# Reshaping a minibinder for a Moorena pentapeptide repeat protein

The target is a pentapeptide repeat-containing protein from an unclassified Moorena, possibly just one domain of it: MRKTNLSYAQLSHAQLSYGDLSGSELSYAQLRHVDLTNADLSQTNMMGTNLFGSNLHKANVQGAKFWYNAVLPDQIKPELEQRGAIFIVNG

The starting binder is a 93-residue miniprotein: SNPSYRAKLTDPESGAIVIVEKVELIGEDKWNFDGVVTEADGTVKTFNADFDADQDDYDEIFATVYTLILANLAKLGVPKGGVDSDNLTLEEN

Predicted starting complex, target first:
Amino acid sequence: MRKTNLSYAQLSHAQLSYGDLSGSELSYAQLRHVDLTNADLSQTNMMGTNLFGSNLHKANVQGAKFWYNAVLPDQIKPELEQRGAIFIVNG
Amino acid sequence: SNPSYRAKLTDPESGAIVIVEKVELIGEDKWNFDGVVTEADGTVKTFNADFDADQDDYDEIFATVYTLILANLAKLGVPKGGVDSDNLTLEEN
């Protein structure tokens, strides 16, 4: 699934633990209640995604791009920033 | 009675307004809504969306309506400005 165009994809409830999604376009995807534990999300476009209820534990988010006000699991944004995610101001 | 919501999203930079008269529960945890987009120049566009969400989980319904509106604005070519979740109202009918 590396460098795949998944924009607008309906992927809620998917089991993607340890998945390699690096470099993929995920803008505007519905990713609610997704298991992304240990997944590689490096260099992904995550702008406009809905990650409500998803599990990002140990996911690689280096260089993953989100909007500043992204829909994320509760209180995870500072941790994602520490892991190298980039939060972009809408504009 | 089945819960339903009304929603309004405003983009303070572009002036676009999205009106959703009814986010309707159409099955067990299954929802549908129509959105009407009015752009600042008066152009009107419409879209339909459906989604699954627990009918008792307001926060999931809100997050999903919000992101589906954004996705459909992008598909319709409506310029996105400074919209965030604070620009969405979602109220029970």

The site lies mostly on target loops. It includes the aromatic residues Tyr8, Tyr28, Phe52 and Trp67, the polar residues Gln30, Arg32, His33, Asn50, Asn69 and Asn90, and the nonpolar Val71. The binder meets it with its first helix, the loops on either side and its fifth strand.

Every structure here is computed rather than measured, as is every verdict on whether a change strengthens, weakens or maintains binding. Each design is built from the reference, meaning the best design so far, and compared with it. All changes are in the binder.

## 1. Ala71→Met

With Ala71→Met, predicted affinity is much lower. This helix position lies against the target's Tyr8 and Tyr28, and methionine still touches both. The longer side chain finds no new partner, which suggests that a methyl group already fills the available room. The starting binder remains the reference.

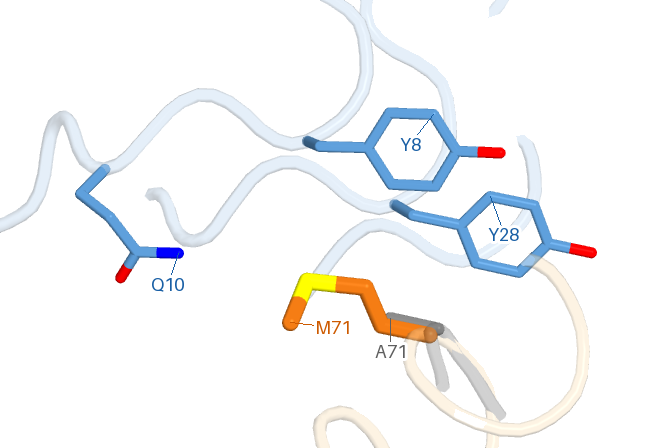
Ala71→Met beside target Tyr8, Gln10 and Tyr28, with the old side chain in gray, the new one in orange and target residues in blue. These views use one predicted model apiece and draw its polar contacts as dashes; the description keeps to bonds found in a majority of the models.

## 2. Phe51→Val

Phe51→Val ranks higher and becomes the reference. On the fifth strand, phenylalanine only grazes the target's Arg32, and valine has no lasting contact with the target. Binder Thr67 also loses its hydrogen bond to target Asn50, so the contacts do not explain the gain. Valine is well suited to strands and may help through the binder's own fold.

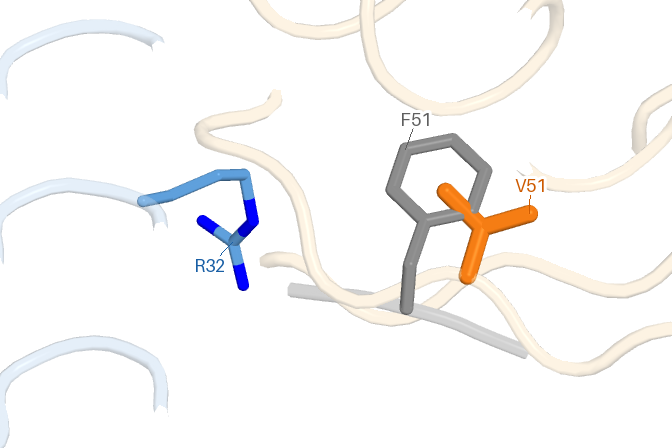
Phe51→Val, shown with target Arg32.

## 3. Glu60→Leu

Glu60→Leu brings a large predicted loss. From the helix, glutamate forms a salt bridge with target Arg32, hydrogen-bonds to His33 and rests against both of them and Phe52. Leucine is similar in size but can make neither polar interaction, and the variant cannot be placed reliably on the target. The carboxylate probably anchors this end of the helix, and Glu60 stays.

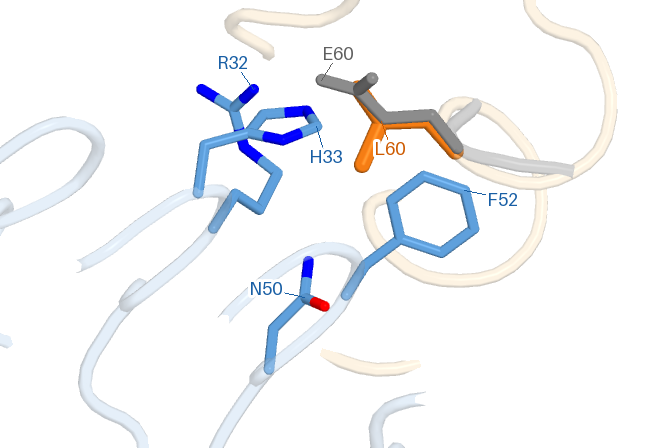
Glu60→Leu near target Arg32, His33, Asn50 and Phe52, with the variant overlaid on the earlier design's pose.

## 4. Glu13→Met

Glu13→Met leaves predicted affinity essentially unchanged. Neither side chain at this loop position engages the target consistently, so trading a charge for a nonpolar group plausibly matters little. The reference keeps glutamate.

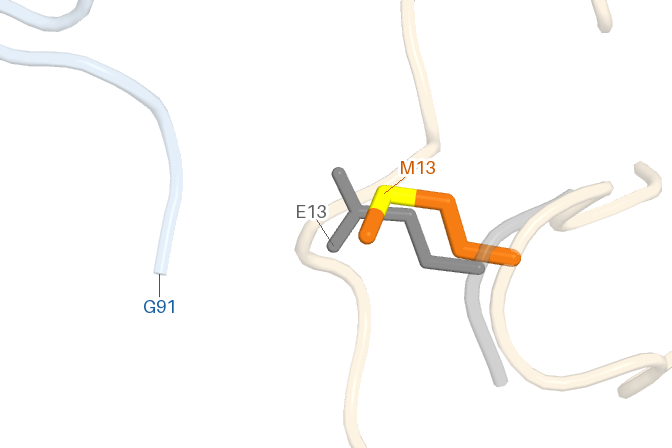
Glu13→Met, shown with target Gly91.

## 5. Gly15→Lys and Val83→Asn

Together, Gly15→Lys and Val83→Asn are predicted to boost binding, and both enter the reference. Position 15, on the second strand, makes no regular target contact before or after. In the loop following the helix, Val83 has a backbone hydrogen bond to target Asn90, whereas asparagine holds no partner in this model.

Binder Lys80 also gives up a hydrogen bond and packing that it has with target Tyr28 in the previous reference. These losses offer no explanation for the improvement, and neither change can be credited alone.

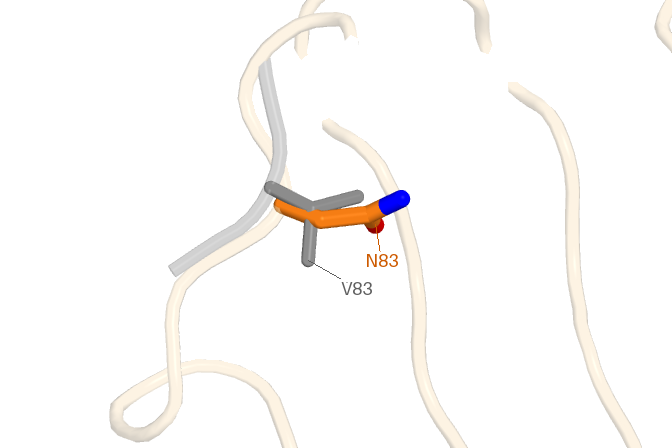
Val83→Asn, with no target residue near enough to draw.

## 6. Ala71→Lys

The modelled interaction gets much weaker with Ala71→Lys, and the change is dropped. Lysine still meets target Tyr8 and Tyr28, and binder Lys80 gains a backbone hydrogen bond to target Asn90. Along the helix, however, Thr64 loses its packing against target Arg32, and Leu68 against target Gln30. Since neutral methionine also fares badly, size is a likelier problem than charge: a long side chain may keep the helix from seating closely.

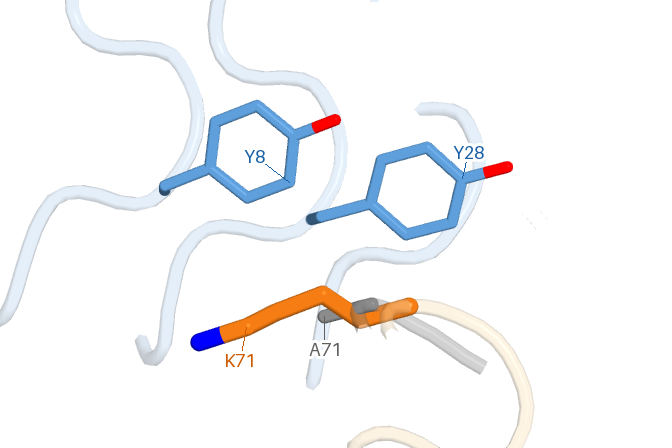
Ala71→Lys beside target Tyr8 and Tyr28.

## 7. Asp52→Glu

Asp52→Glu ranks about level with the reference. This strand residue hydrogen-bonds to target Arg32 through the backbone, and the longer glutamate keeps that bond while adding a salt bridge to the same arginine. The extra pairing may be worth little because it competes with water, or because binder Glu60 already serves that charge. Asp52 is retained.

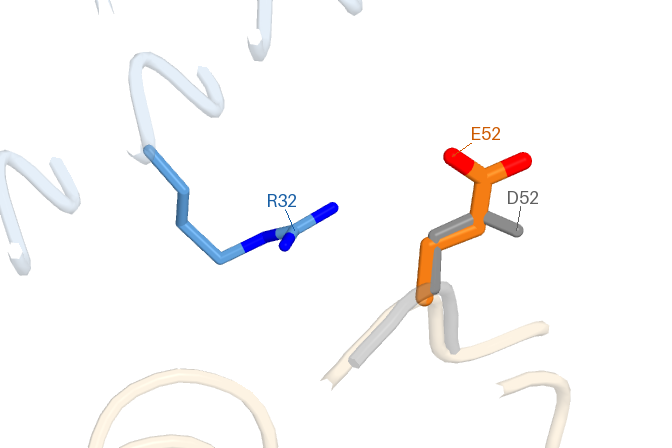
Asp52→Glu next to target Arg32.

## 8. Asp59→Lys and Leu88→Phe

Combining Asp59→Lys with Leu88→Phe is predicted to diminish binding sharply, and neither is kept. Near the start of the helix, lysine leans on target Phe52 just as aspartate does. Position 88, on the sixth strand, stays clear of the target, while binder Asp84 loses its hydrogen bond and packing with target Asn69.

The charge reversal could unsettle the helix, whose first turn tends to favor acidic residues, or the larger ring could disturb the fold. This design cannot separate the two.

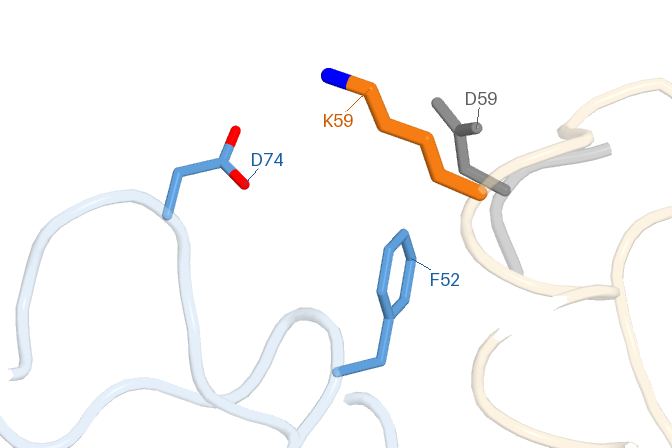
Asp59→Lys with target Phe52 and Asp74.

## 9. Asp57→Leu

Predicted affinity falls steeply with Asp57→Leu. Aspartate, in the loop just before the helix, touches target Phe52. Leucine might seem a better match for an aromatic ring, yet it loses that contact and the binder shifts on the target. Binder Ala63, Leu68 and Asp84 part from target Phe52, Gln30 and Asn69, respectively.

An aspartate in such a spot often caps a helix by accepting backbone hydrogen bonds, so its role may be partly structural. It stays in the reference.

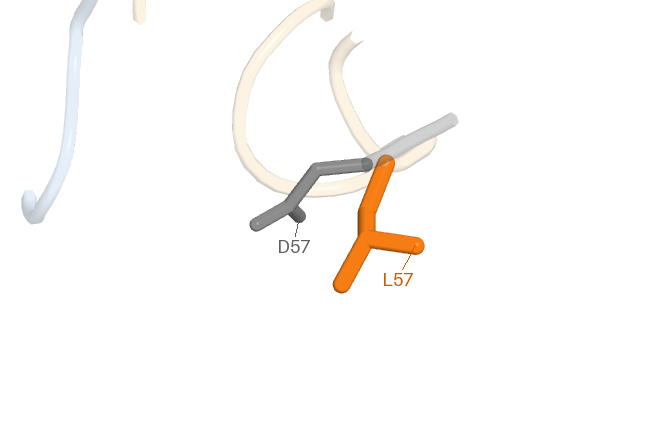
Asp57→Leu with the old binder overlaid on the new pose and no target residue close enough to show.

## 10. Thr67→Glu and Ala71→Arg

The pair Thr67→Glu and Ala71→Arg ranks far lower and is discarded. In the reference, Thr67 hydrogen-bonds to target Gln30 and nestles against Asn50 and Val71, while binder Ala71, one helical turn on, meets the two tyrosines. With long, charged side chains at both positions, no dependable binding pose emerges. Arginine fits the pattern of poorly tolerated bulk at position 71, but glutamate's share of the loss is unknown.

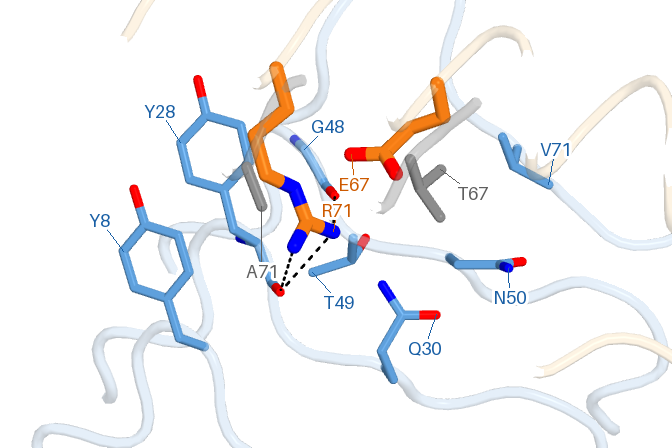
Thr67→Glu and Ala71→Arg amid target Tyr8, Tyr28, Gln30, Gly48, Thr49, Asn50 and Val71.

## 11. Leu70→Lys

Leu70→Lys gives a large predicted loss and is set aside. Leucine lies against target Tyr28 from the helix, whereas lysine only brushes it. Binder Tyr66 gains a hydrogen bond to target Asn69, but Asp84 loses its own bond to that residue, and binder Lys80 leaves target Trp67. A flexible, charged side chain seems a poor replacement for nonpolar packing on this aromatic patch.

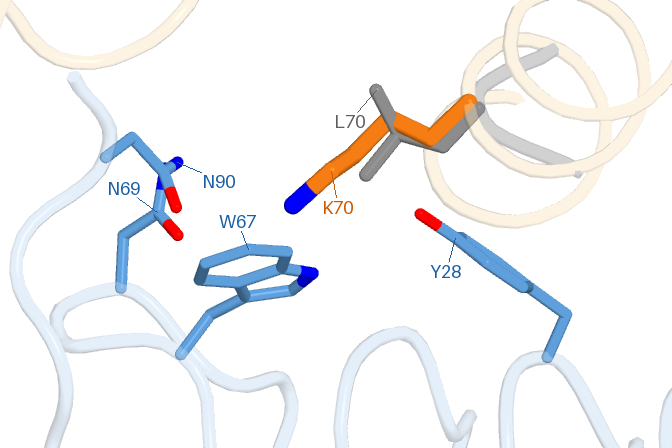
Leu70→Lys with target Tyr28, Trp67, Asn69 and Asn90.

## 12. Leu70→Phe

With Leu70→Phe, the modelled interaction gets stronger, and this design becomes the reference. The side chain switches partners from target Tyr28 to Trp67, bringing two aromatic groups together.

The following loop changes its contacts too. Binder Asn83 now lies against target Trp67 and hydrogen-bonds to the backbone of Ile88, while binder Asp84 trades its contacts with target Asn69 for packing against Tyr68. The gain may therefore come from both the ring and the resettled loop. Taken with the lysine result, it suggests that position 70 suits a large nonpolar group.

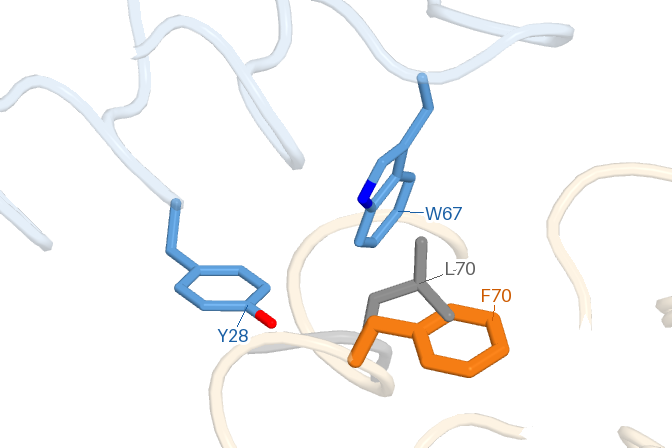
Leu70→Phe with target Tyr28 and Trp67.

## 13. Lys80→Val and Gly81→Ser

Predicted affinity is lower when Lys80→Val accompanies Gly81→Ser, so the reference stands. Both sit in the loop after the helix. Valine preserves lysine's contact with target Trp67 and adds a backbone hydrogen bond to Asn90. Serine, like glycine, skims target Asn90, and it also grazes Trp67.

The apparent cost lies further along: binder Asn83 loses target Trp67 and Ile88, and Asp84 loses target Tyr68. These are the loop contacts that arrive with Phe70.

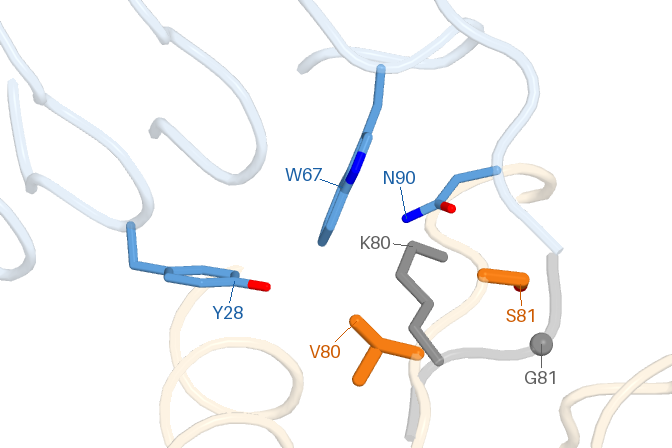
Lys80→Val and Gly81→Ser near target Tyr28, Trp67 and Asn90.

## 14. Gly81→Ser

Gly81→Ser alone ranks lower and is not adopted. Both residues have only a marginal contact with target Asn90, so the contacts leave the loss unexplained. Glycine can take backbone angles that are costly for other residues, and this loop may rely on that freedom.

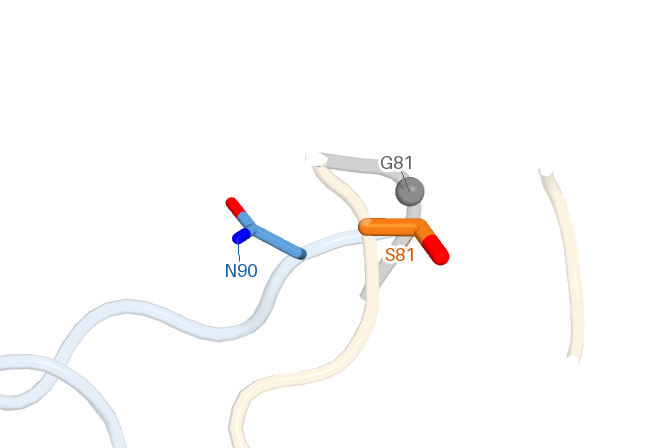
Gly81→Ser beside target Asn90.

## 15. Lys80→Val and Ser85→Ala

Pairing Lys80→Val with Ser85→Ala makes the modelled interaction far weaker, and both are left behind. Here valine loses lysine's contact with target Trp67 and only skirts Tyr28 and Asn90. Binder Asn83 loses its bond to the target's Ile88 backbone, and Asp84 comes away from target Tyr68. Loop position 85 has no persistent target contact with either side chain. Its hydroxyl might support the loop from within, but the pair does not establish that.

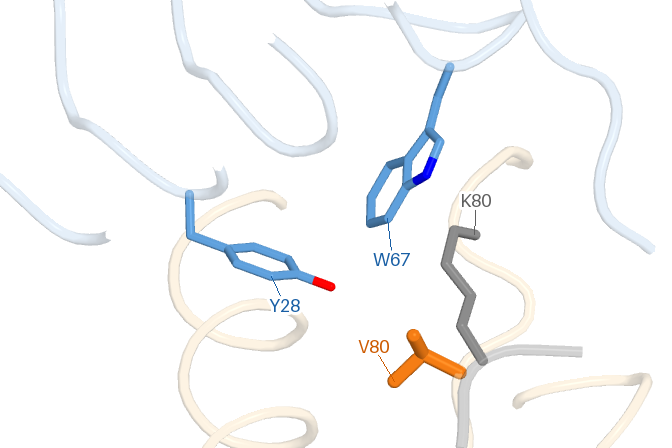
Lys80→Val with target Tyr28 and Trp67.

## 16. Tyr66→His

Tyr66→His is predicted to diminish binding. From the helix, tyrosine hydrogen-bonds to target Asn69 and covers target Val71, while histidine sustains neither contact. Its smaller, more polar ring probably lacks both the reach and the nonpolar surface for this double role. Tyr66 remains.

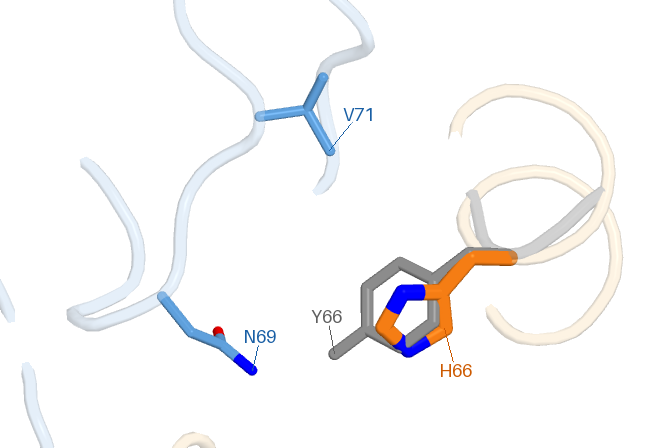
Tyr66→His near target Asn69 and Val71.

## 17. Lys80→Val

On its own, Lys80→Val produces a predicted loss and is rejected. Valine still touches target Trp67, but binder Asn83 loses its packing there and its bond to the target's Ile88 backbone. That bond disappears in all three designs containing Val80, suggesting that the short, branched residue alters the loop's shape. The loss is smaller than in design 15, so Ser85→Ala probably adds a penalty in that combination.

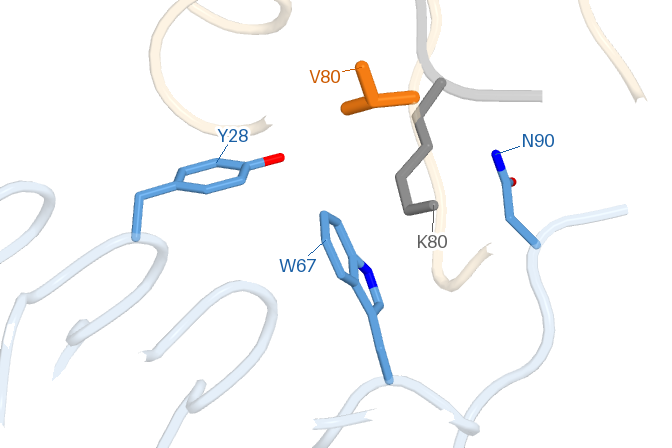
Lys80→Val, shown with target Tyr28, Trp67 and Asn90.

## 18. Asn83→Val

Asn83→Val, which restores the starting residue, ranks lower. In the reference, asparagine lies against target Trp67 and Tyr68, makes a backbone hydrogen bond with Asn69 and bonds to the backbone of Ile88. Valine keeps none of this and merely brushes target Asn90, while binder Asp84 loses target Tyr68.

Valine has no side-chain amide to offer the target's backbone, which likely contributes. Asn83 is kept, and its predicted benefit is now isolated, at least with Phe70 present.

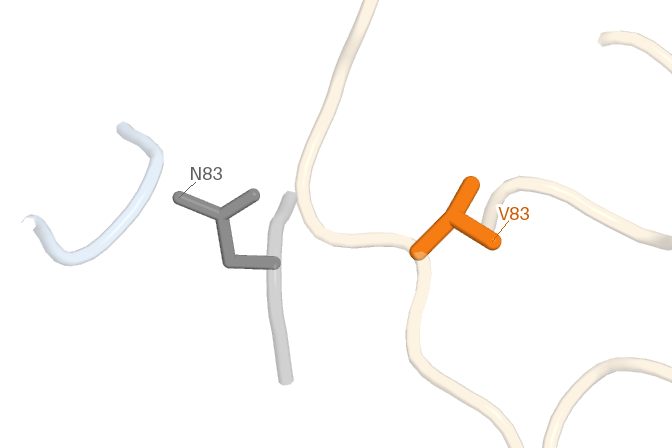
Asn83→Val with the old binder superimposed on the new pose and no target residue within drawing range.

## 19. Tyr58→Phe and Gly81→Ser

Tyr58→Phe together with Gly81→Ser leads to much lower predicted affinity, and neither is carried forward. Position 58, at the start of the helix, does not hold onto the target with either ring. Serine grazes target Gly91, where the binder's glycine grazes Asn90. Binder Asn83 loses its bond to target Ile88, and Asp84 its contact with target Tyr68.

The loss exceeds that of Gly81→Ser alone. Removing the tyrosine hydroxyl may therefore add a cost, perhaps within the binder, though it is never tested separately.

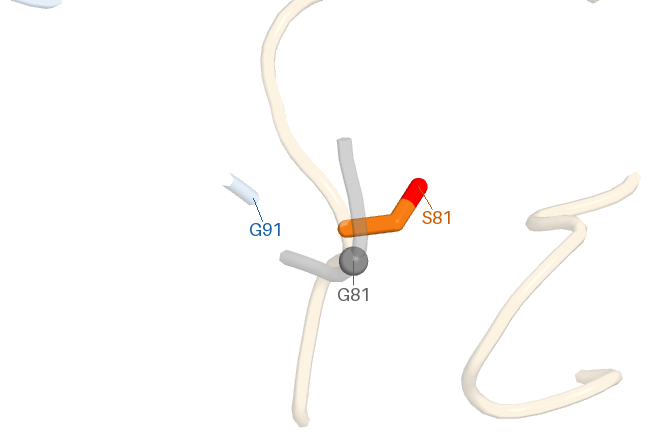
Gly81→Ser, shown with target Gly91.

## What the predictions favor

The best design overall is design 12, which carries Gly15→Lys, Phe51→Val, Leu70→Phe and Val83→Asn. It ranks far higher than the starting binder, and its interface is predicted with confidence.

Its sequence is: SNPSYRAKLTDPESKAIVIVEKVELIGEDKWNFDGVVTEADGTVKTFNADVDADQDDYDEIFATVYTLIFANLAKLGVPKGGNDSDNLTLEEN

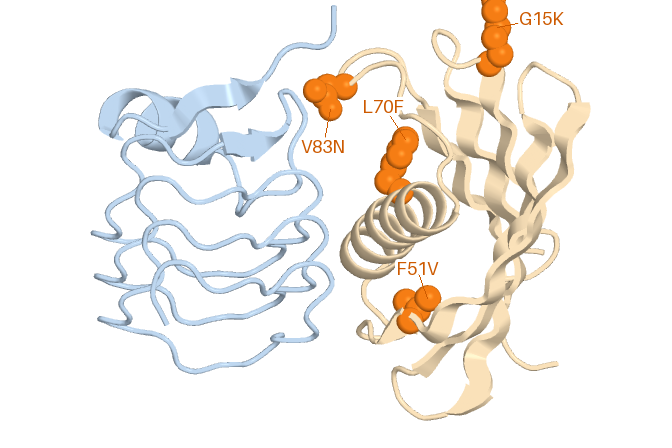
The whole final complex, with the target in pale blue, the binder in pale orange and side chains that differ from the start as orange spheres.

The predictions favor a closely seated helix with different chemistry at each end. Near its start, binder Glu60 supplies a carboxylate for target Arg32 and His33, with Asp57 and Asp59 beside target Phe52. A second salt bridge to that arginine, from binder position 52, brings no predicted advantage.

In the middle, the binder's Thr64 and Thr67 offer compact hydrogen-bonding groups to target Asn50 and Gln30, respectively, although neither is tested alone. Binder Tyr66 has the reach to join target Asn69 and Val71. Further on, binder position 70 does best with an aromatic ring against target Trp67, while position 71 favors a small alanine against target Tyr8 and Tyr28.

In the following loop, the models prefer Lys80 and Gly81, along with an Asn83 that can reach the backbone of target Ile88. The changes to avoid are long side chains at binder position 71, lysine at 70, leucine in place of the acids at 57 and 60, and loop changes that pull Asn83 away from the target.